Scientist: What is the target, and where does the binder sit on it?

Colleague: It is YncA, a bacterial N-acyltransferase. The site takes in an arginine-rich loop, the helix that follows it, a second helix and a nearby strand. Every structure and outcome here is computed, with no binding measurements behind it.

Scientist: The target sequence is: MDVRDMTAADLEAVRSIYNYSVEKTTAVWTEATRSDAEQRAWFAEKQAGGWPALVAVETDGDAVLGFATLGAFRSQPGFCRTAEHSIHVSPAARRRGVGRELLEALLVRASAMPLWAVVGVISADNVASLALHESFGFQEVGRFPGVGVKWDRRLDAVFVQKTLA

The starting design, a 68-residue minibinder, is: SVEDLIDEALARAKEEVKDEPDVEVGLVDYYEEKGDGDDEDDKNLVILLYAAKNGRVTRLFKYTFKRR

Modelled complex:
């Protein structure tokens, strides 16, 4: 598998992976799937902001196995040195090192940007993801019980942080 | 097989924590890396596991197995 920059040709596959996360998991705290137009707008915003958007692809093909991005942590200008990441792996490609490779590549990109920290927000029930982040030197910096909702369930948010500089 | 090696790694990690109450062991991920040999078929399987109590990770385990 190879990790590279996302292109417009990847957008439908990326949308499908994202919408699976919306429909079937607690990785995304909305029930609203993303339309084709919303996907293109999302990608344009990443490009305009200079944010990394990466895809993992099969070595001998263009099949998208997962994607990862950085974005703003918060809108107030004082947060400009902190990015939030987002990582999504196709259900068919789970437990093949895709999430690990995406996170590693994303941190390489973050180290080349004027950032002091990368933050992840992970549902507390995703213990495997918490462990993966710990293996990359992220530390839990906060745990917010019952701050999210999906399918009428209360969700706990775990904030993990890696200091870059 | 990969599944057999994952099962062995899980058994080793569960043995390490057998005396700890309310601890669960789970798979984080696995991946291949190049082995020490000069043959491109010389590979290691790396398996990363966790132990957790009350949804909080308490230990990480990393096991490496040789493969062809």
């Amino acid at each position: 598998m190879d990790v590279r920059d996302m292109t417009a040709a990847d957008l439908e596959a990326v949308r499908s992976i994202y919408n699976y996360s919306v429909e079937k998991t607690t990785a995304v705290w909305t029930e609203a799937t993303r339309s084709d137009a919303e996907q293109r707008a999302w990608f344009a915003e990443k490009q305009a902001g200079g944010w990394p958007a990466l895809v993992a692809v099969e070595t001998d093909g263009d099949a998208v196995l997962g994607f990862a991005t950085l974005g703003a942590f918060r809108s107030q200008p004082g947060f400009c040195r902190t990015a939030e990441h987002s990582i999504h792996v196709s259900p068919a490609a789970r437990r093949r090192g895709v999430g690990r490779e995406l996170l590693e590549a994303l941190l390489v990109r973050a180290s080349a940007m004027p950032l002091w920290a990368v933050v992840g927000v992970i549902s507390a029930d995703n213990v495997a993801s918490l462990a993966l982040h710990e293996s990359f030197g992220f530390q839990e910096v906060g745990r917010f019980p019952g701050v999210g909702v999906k399918w009428d369930r209360r969700l706990d948010a775990v904030f993990v942080q890696k200091t870059l500089a | 097989s990969v599944e057999d090696l994952i099962d062995e790694a899980l058994a080793r990690a569960k043995e390490e924590v057998k005396d700890e109450p309310d601890v669960e062991v789970g798979l984080v991920d696995y991946y291949e890396e190049k082995g020490d040999g000069d043959d491109e078929d010389d590979k290691n399987l790396v398996i990363l596991l966790y132990a957790a109590k009350n949804g909080r990770v308490t230990r990480l385990f990393k096991y490496t197995f040789k493969r062809r």

Each variant is compared with the template, the best design so far. Do L27Q, Y31F and L60I together make a stronger binder, a weaker one, or no difference?

Colleague: A weaker binder is predicted, so the template stays. On the binder's third strand, Leu60 lies against the target's Ala131, Glu134 and Ser135, while Ile60 reaches only Ala131. On the first strand, Gln27 only grazes the target's Arg95, where leucine rested, and Phe31 keeps tyrosine's contact with Arg100. The binder's Tyr30 also loses its hydrogen bond to the Arg95 backbone. Thinner packing is a plausible cause, but no single change can be blamed.

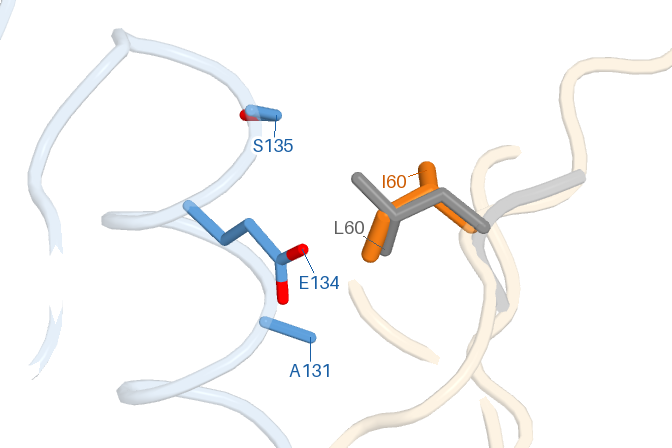
L60I beside the target's Ala131, Glu134 and Ser135, with the old side chain gray, the new one orange and target residues blue. In every panel, a dashed line is a polar contact in that particular model; a bond that most other predictions lack is treated as absent in the text.

Scientist: What does Y31W do to binding?

Colleague: It enhances predicted binding and joins the template. Tryptophan rests on the target's Arg100, as tyrosine did, and its broader ring may suit the flat end of arginine better. The binder's Asp29 gains contact with Arg95 and a hydrogen bond to the Arg96 backbone, although Tyr30 gives up its bond to Arg95.

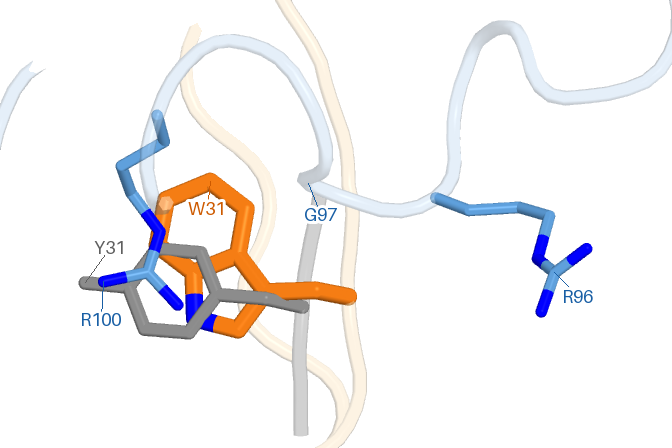
Y31W with the target's Arg96, Gly97 and Arg100.

Scientist: Is binding lower or higher after D36E and I47V?

Colleague: Neither; it is predicted to be essentially the same, and the template stays. These loop and second-strand positions make no lasting target contact before or after. The binder's Asp29 and Tyr30 pick up contacts with the target's loop, to no evident benefit.

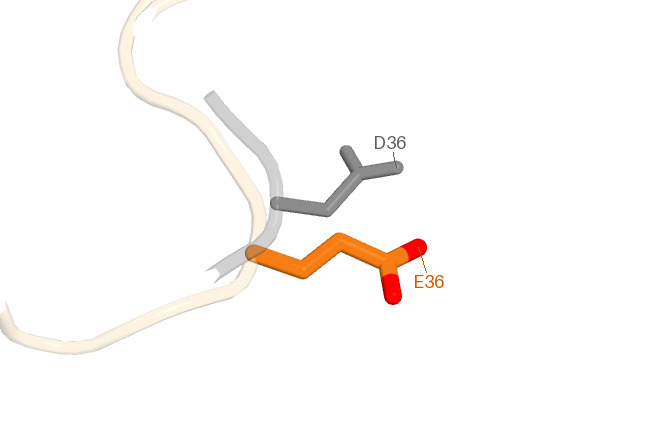
D36E, with no target residue near enough to draw.

Scientist: What follows from E16A, D22G and L48F?

Colleague: Predicted binding becomes stronger, and all three carry forward. On the binder's second strand, Leu48 only brushes the target's Ser135, whereas Phe48 settles against it. The binder's Tyr30 also gains a backbone hydrogen bond with Arg96. The ring may fill spare room, but the helix change at 16 and the loop change at 22, both away from the target, could contribute too.

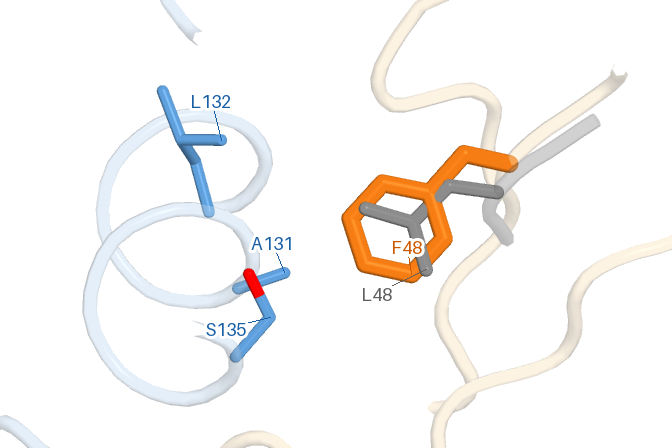
L48F with the target's Ala131, Leu132 and Ser135.

Scientist: Where does I47V alone fall: stronger, weaker or unchanged?

Colleague: Unchanged, by prediction, so it is not kept. Neighboring side chains on a strand usually point opposite ways, and unlike Phe48, neither residue at 47 engages the target.

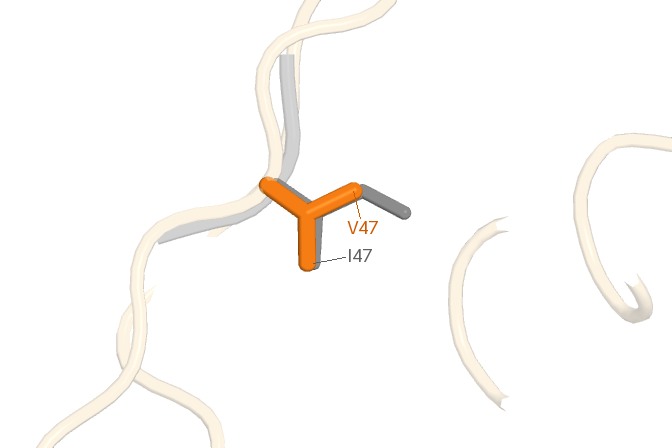
I47V, with no target residue within drawing range.

Scientist: How does F48W affect binding?

Colleague: It impairs predicted binding, so Phe48 stays. Tryptophan keeps the contact with the target's Ser135 and also reaches Arg100, so the contacts alone don't explain the loss. The larger ring may fit awkwardly between the target's two helices.

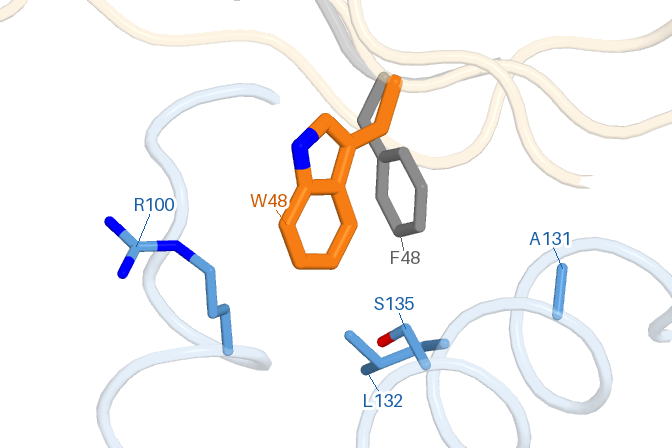
F48W with the target's Arg100, Ala131, Leu132 and Ser135.

Scientist: Do V28L, G55S and V57R leave binding lower or higher?

Colleague: Far lower in the prediction, with no reliable bound arrangement, so they are dropped. In the template, the binder's Val28 touches the target's Leu132 and hydrogen-bonds to Arg95 through its backbone. Gly55, in a loop, skims Val127, Leu130 and Arg143, and Val57 sits on Leu130 and Ala131. All three changes add bulk, and arginine brings charge to a nonpolar patch. Either could disrupt the fit, but their effects can't be separated.

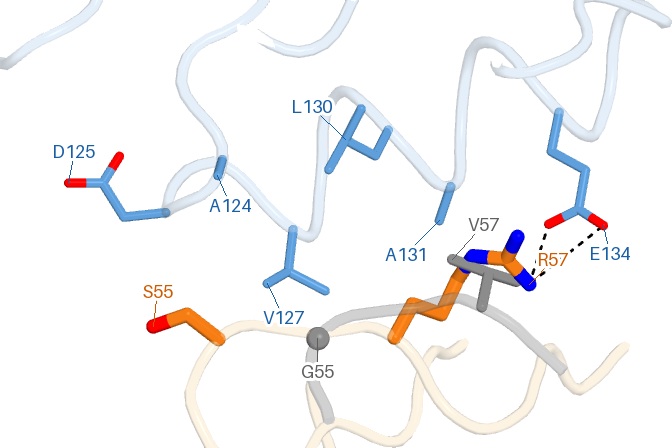
V57R and G55S near the target's Val127, Leu130, Ala131 and Glu134.

Scientist: What is the consequence of Y30W, F48V and R56V?

Colleague: Predicted binding becomes much weaker, and the template stays. Val48 no longer reaches the target's Ser135. On the third strand, Arg56 forms a salt bridge with the target's Glu140 and lies against Arg143 despite their like charges; valine loses the bridge and scarcely meets Arg143. Trp30 still rests on Arg95 and adds contact with Arg96, but the hydrogen bonds to that loop rearrange, and the binder's Val28 loses its own. The two valines are plausible culprits, though neither is tried alone.

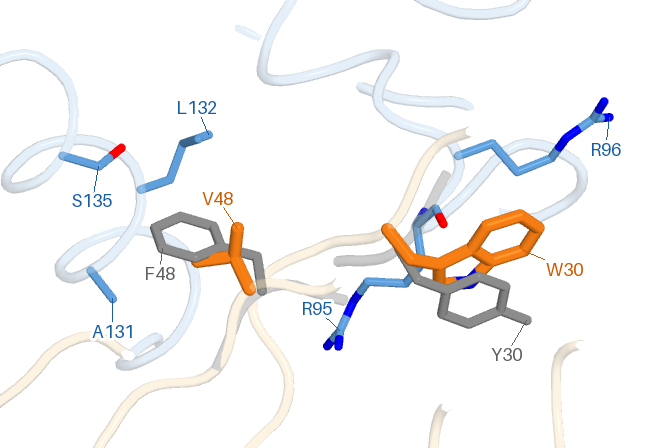
Y30W and F48V with the target's Arg95, Arg96, Ala131, Leu132 and Ser135.

Scientist: Do I6V and L10F give a stronger binder, a weaker one or the same?

Colleague: A stronger binder is predicted, and both enter the template. Both are in the binder's helix, with no lasting target contact before or after, and Val28 even loses its backbone bond to the target's Arg95. The contacts don't explain the gain. The pair may improve packing within the binder.

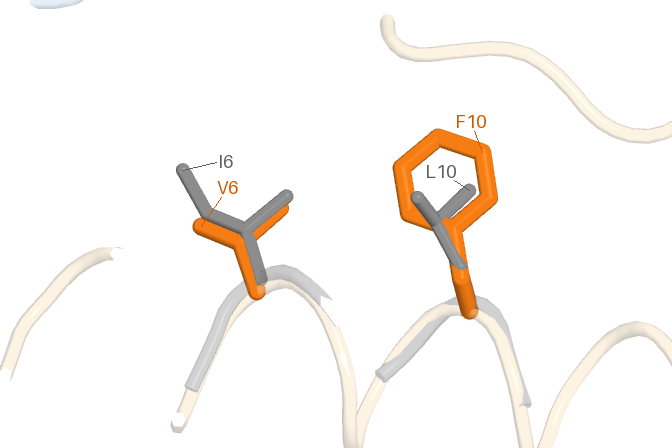
I6V and L10F, with no target residue near enough to draw.

Scientist: What does R67L do?

Colleague: It leaves predicted binding about the same and is not kept. At this end of the binder's third strand, neither the charged side chain nor the nonpolar one engages the target.

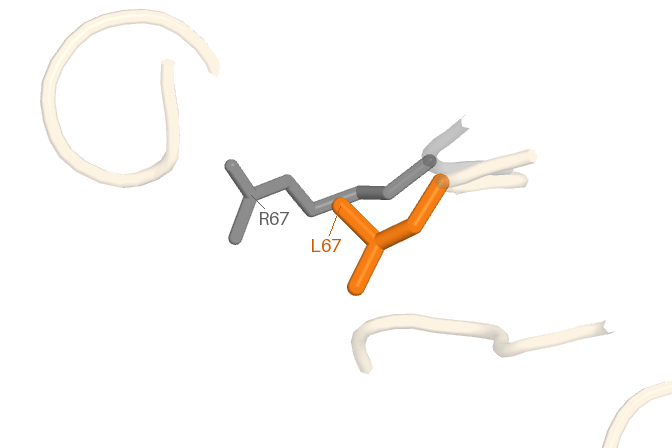
R67L, with no target residue in drawing range.

Scientist: Is binding lower or higher with E40P?

Colleague: Neither, by prediction, so Glu40 stays. Proline removes a charge and restricts the backbone, but this binder loop makes no lasting target contact either way.

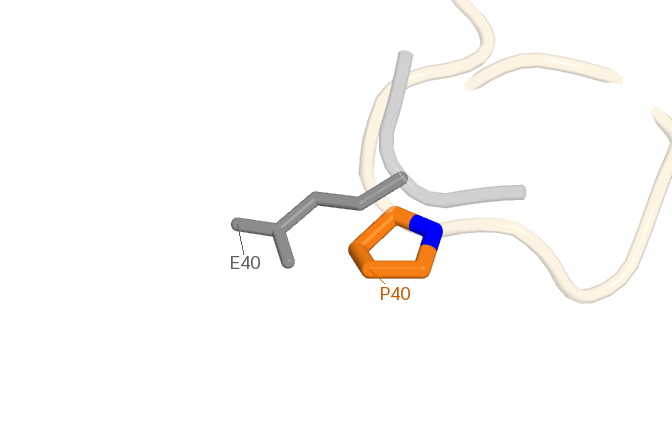
E40P, with no target residue close enough to show.

Scientist: What comes of D29Q with V57I?

Colleague: Predicted binding becomes far weaker, and both are dropped. The binder's Asp29 hydrogen-bonds to the backbone of the target's Arg96 and Gly97. Glutamine lies against Arg95 and Gly97 but keeps only the Gly97 bond. Beside it, Tyr30 moves its backbone bond from Arg96 to Arg95 and stops packing there, and Trp31 loses contact with Arg96. Ile57 touches Leu130 and Ala131 just as valine did, so position 29 is the likelier cause.

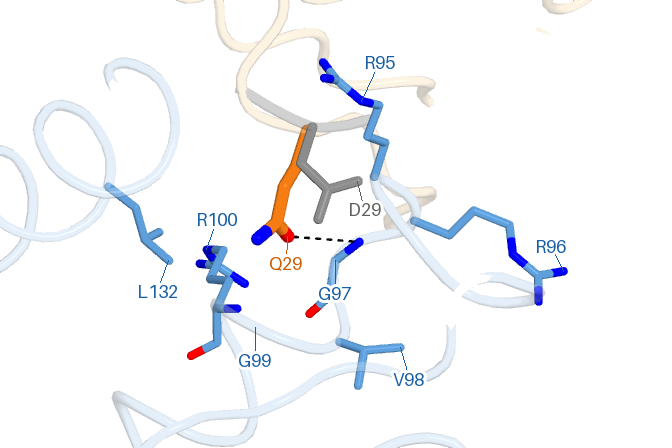
D29Q with the target's Arg95 through Arg100 and Leu132.

Scientist: Is D29T alone stronger, weaker or no different?

Colleague: Much weaker, by prediction, so Asp29 stays. Threonine touches the target's Arg95 and Gly97 and hydrogen-bonds to their backbone, but misses Arg96. The binder's Tyr30 again loses its bond to Arg96, and Trp31 comes away from Arg96 and Gly97. Both replacements are neutral, which suggests that aspartate's negative charge and short reach matter. A carboxylate suits backbone NH groups in a positively charged loop, and may hold the neighboring aromatics in place.

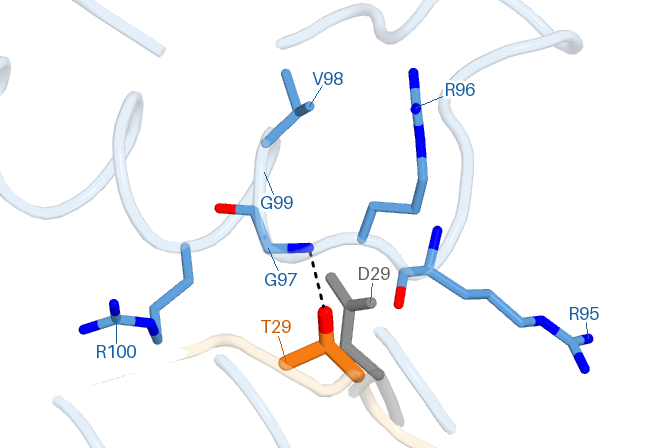
D29T with the target's Arg95 through Arg100.

Scientist: What does Y50D do to binding?

Colleague: It severely impairs predicted binding, leaving no trustworthy bound structure, and is dropped. From the binder's second strand, Tyr50 covers the target's Val127, Ala128 and Ala131. Aspartate probably fails because it removes that broad ring and puts a charge against a nonpolar surface.

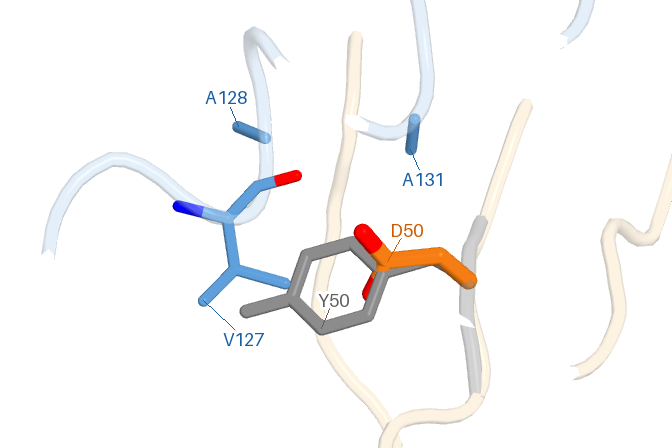
Y50D laid onto the template's pose, with the target's Val127, Ala128 and Ala131.

Scientist: Is binding lower or higher after P21E, T58V and K62T?

Colleague: Essentially the same, by prediction, so none is kept. Position 21 is in a binder loop, and 58 and 62 are on the third strand. None holds a target contact with either its old or its new residue.

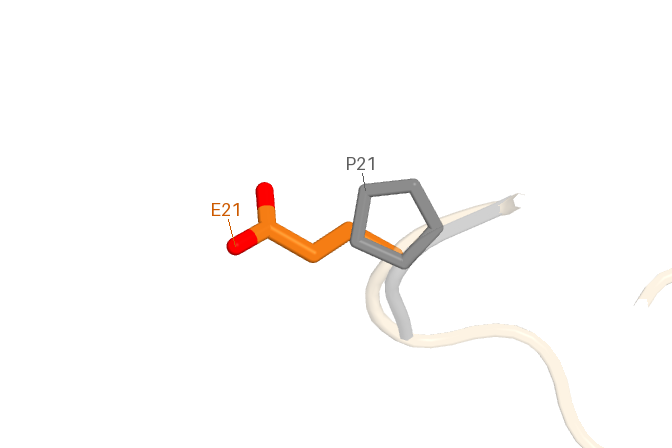
P21E, with no target residue near enough to draw.

Scientist: And what follows from P21E with I47V?

Colleague: No real change in predicted binding, and the template stays. Both positions again remain clear of the target.

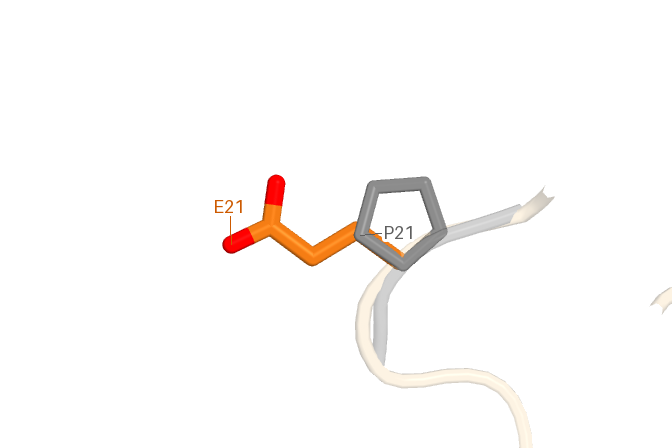
P21E, again with no target residue in drawing range.

Scientist: Which design is best overall?

Colleague: The template carrying I6V, L10F, E16A, D22G, Y31W and L48F. Its predicted binding is far better than the starting design's, and its interface is modelled with confidence.

Its sequence is: SVEDLVDEAFARAKEAVKDEPGVEVGLVDYWEEKGDGDDEDDKNLVIFLYAAKNGRVTRLFKYTFKRR

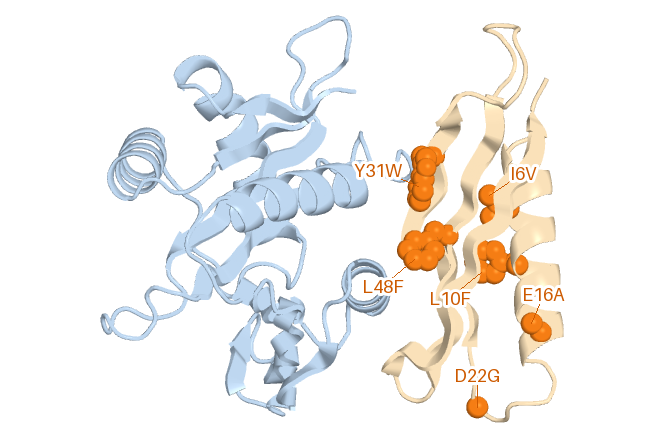
The final complex, with the target pale blue, the binder pale orange and side chains that differ from the start as orange spheres.

Scientist: So what does this target want from a binder?

Colleague: At the target's arginine-rich loop, the predictions favor Asp29 bonding to the backbone of Arg96 and Gly97, with the broad ring of Trp31 over those residues and Arg100. Leu27 and Tyr30 rest on Arg95.

Along the target's second helix, they favor uncharged, largely nonpolar side chains: Tyr50 over Val127, Ala128 and Ala131, and a medium-sized ring, Phe48, at Ser135. The best design also keeps Val28 on Leu132, Val57 on Leu130 and Ala131, Leu60 across Ala131, Glu134 and Ser135, and Arg56 paired with Glu140, though these four are only ever changed alongside others.

Away from the interface, most changes make little predicted difference, although Val6 with Phe10 helps. The predictions argue against neutral replacements for Asp29, a ring as large as tryptophan at 48, and charge facing the nonpolar patch under Tyr50.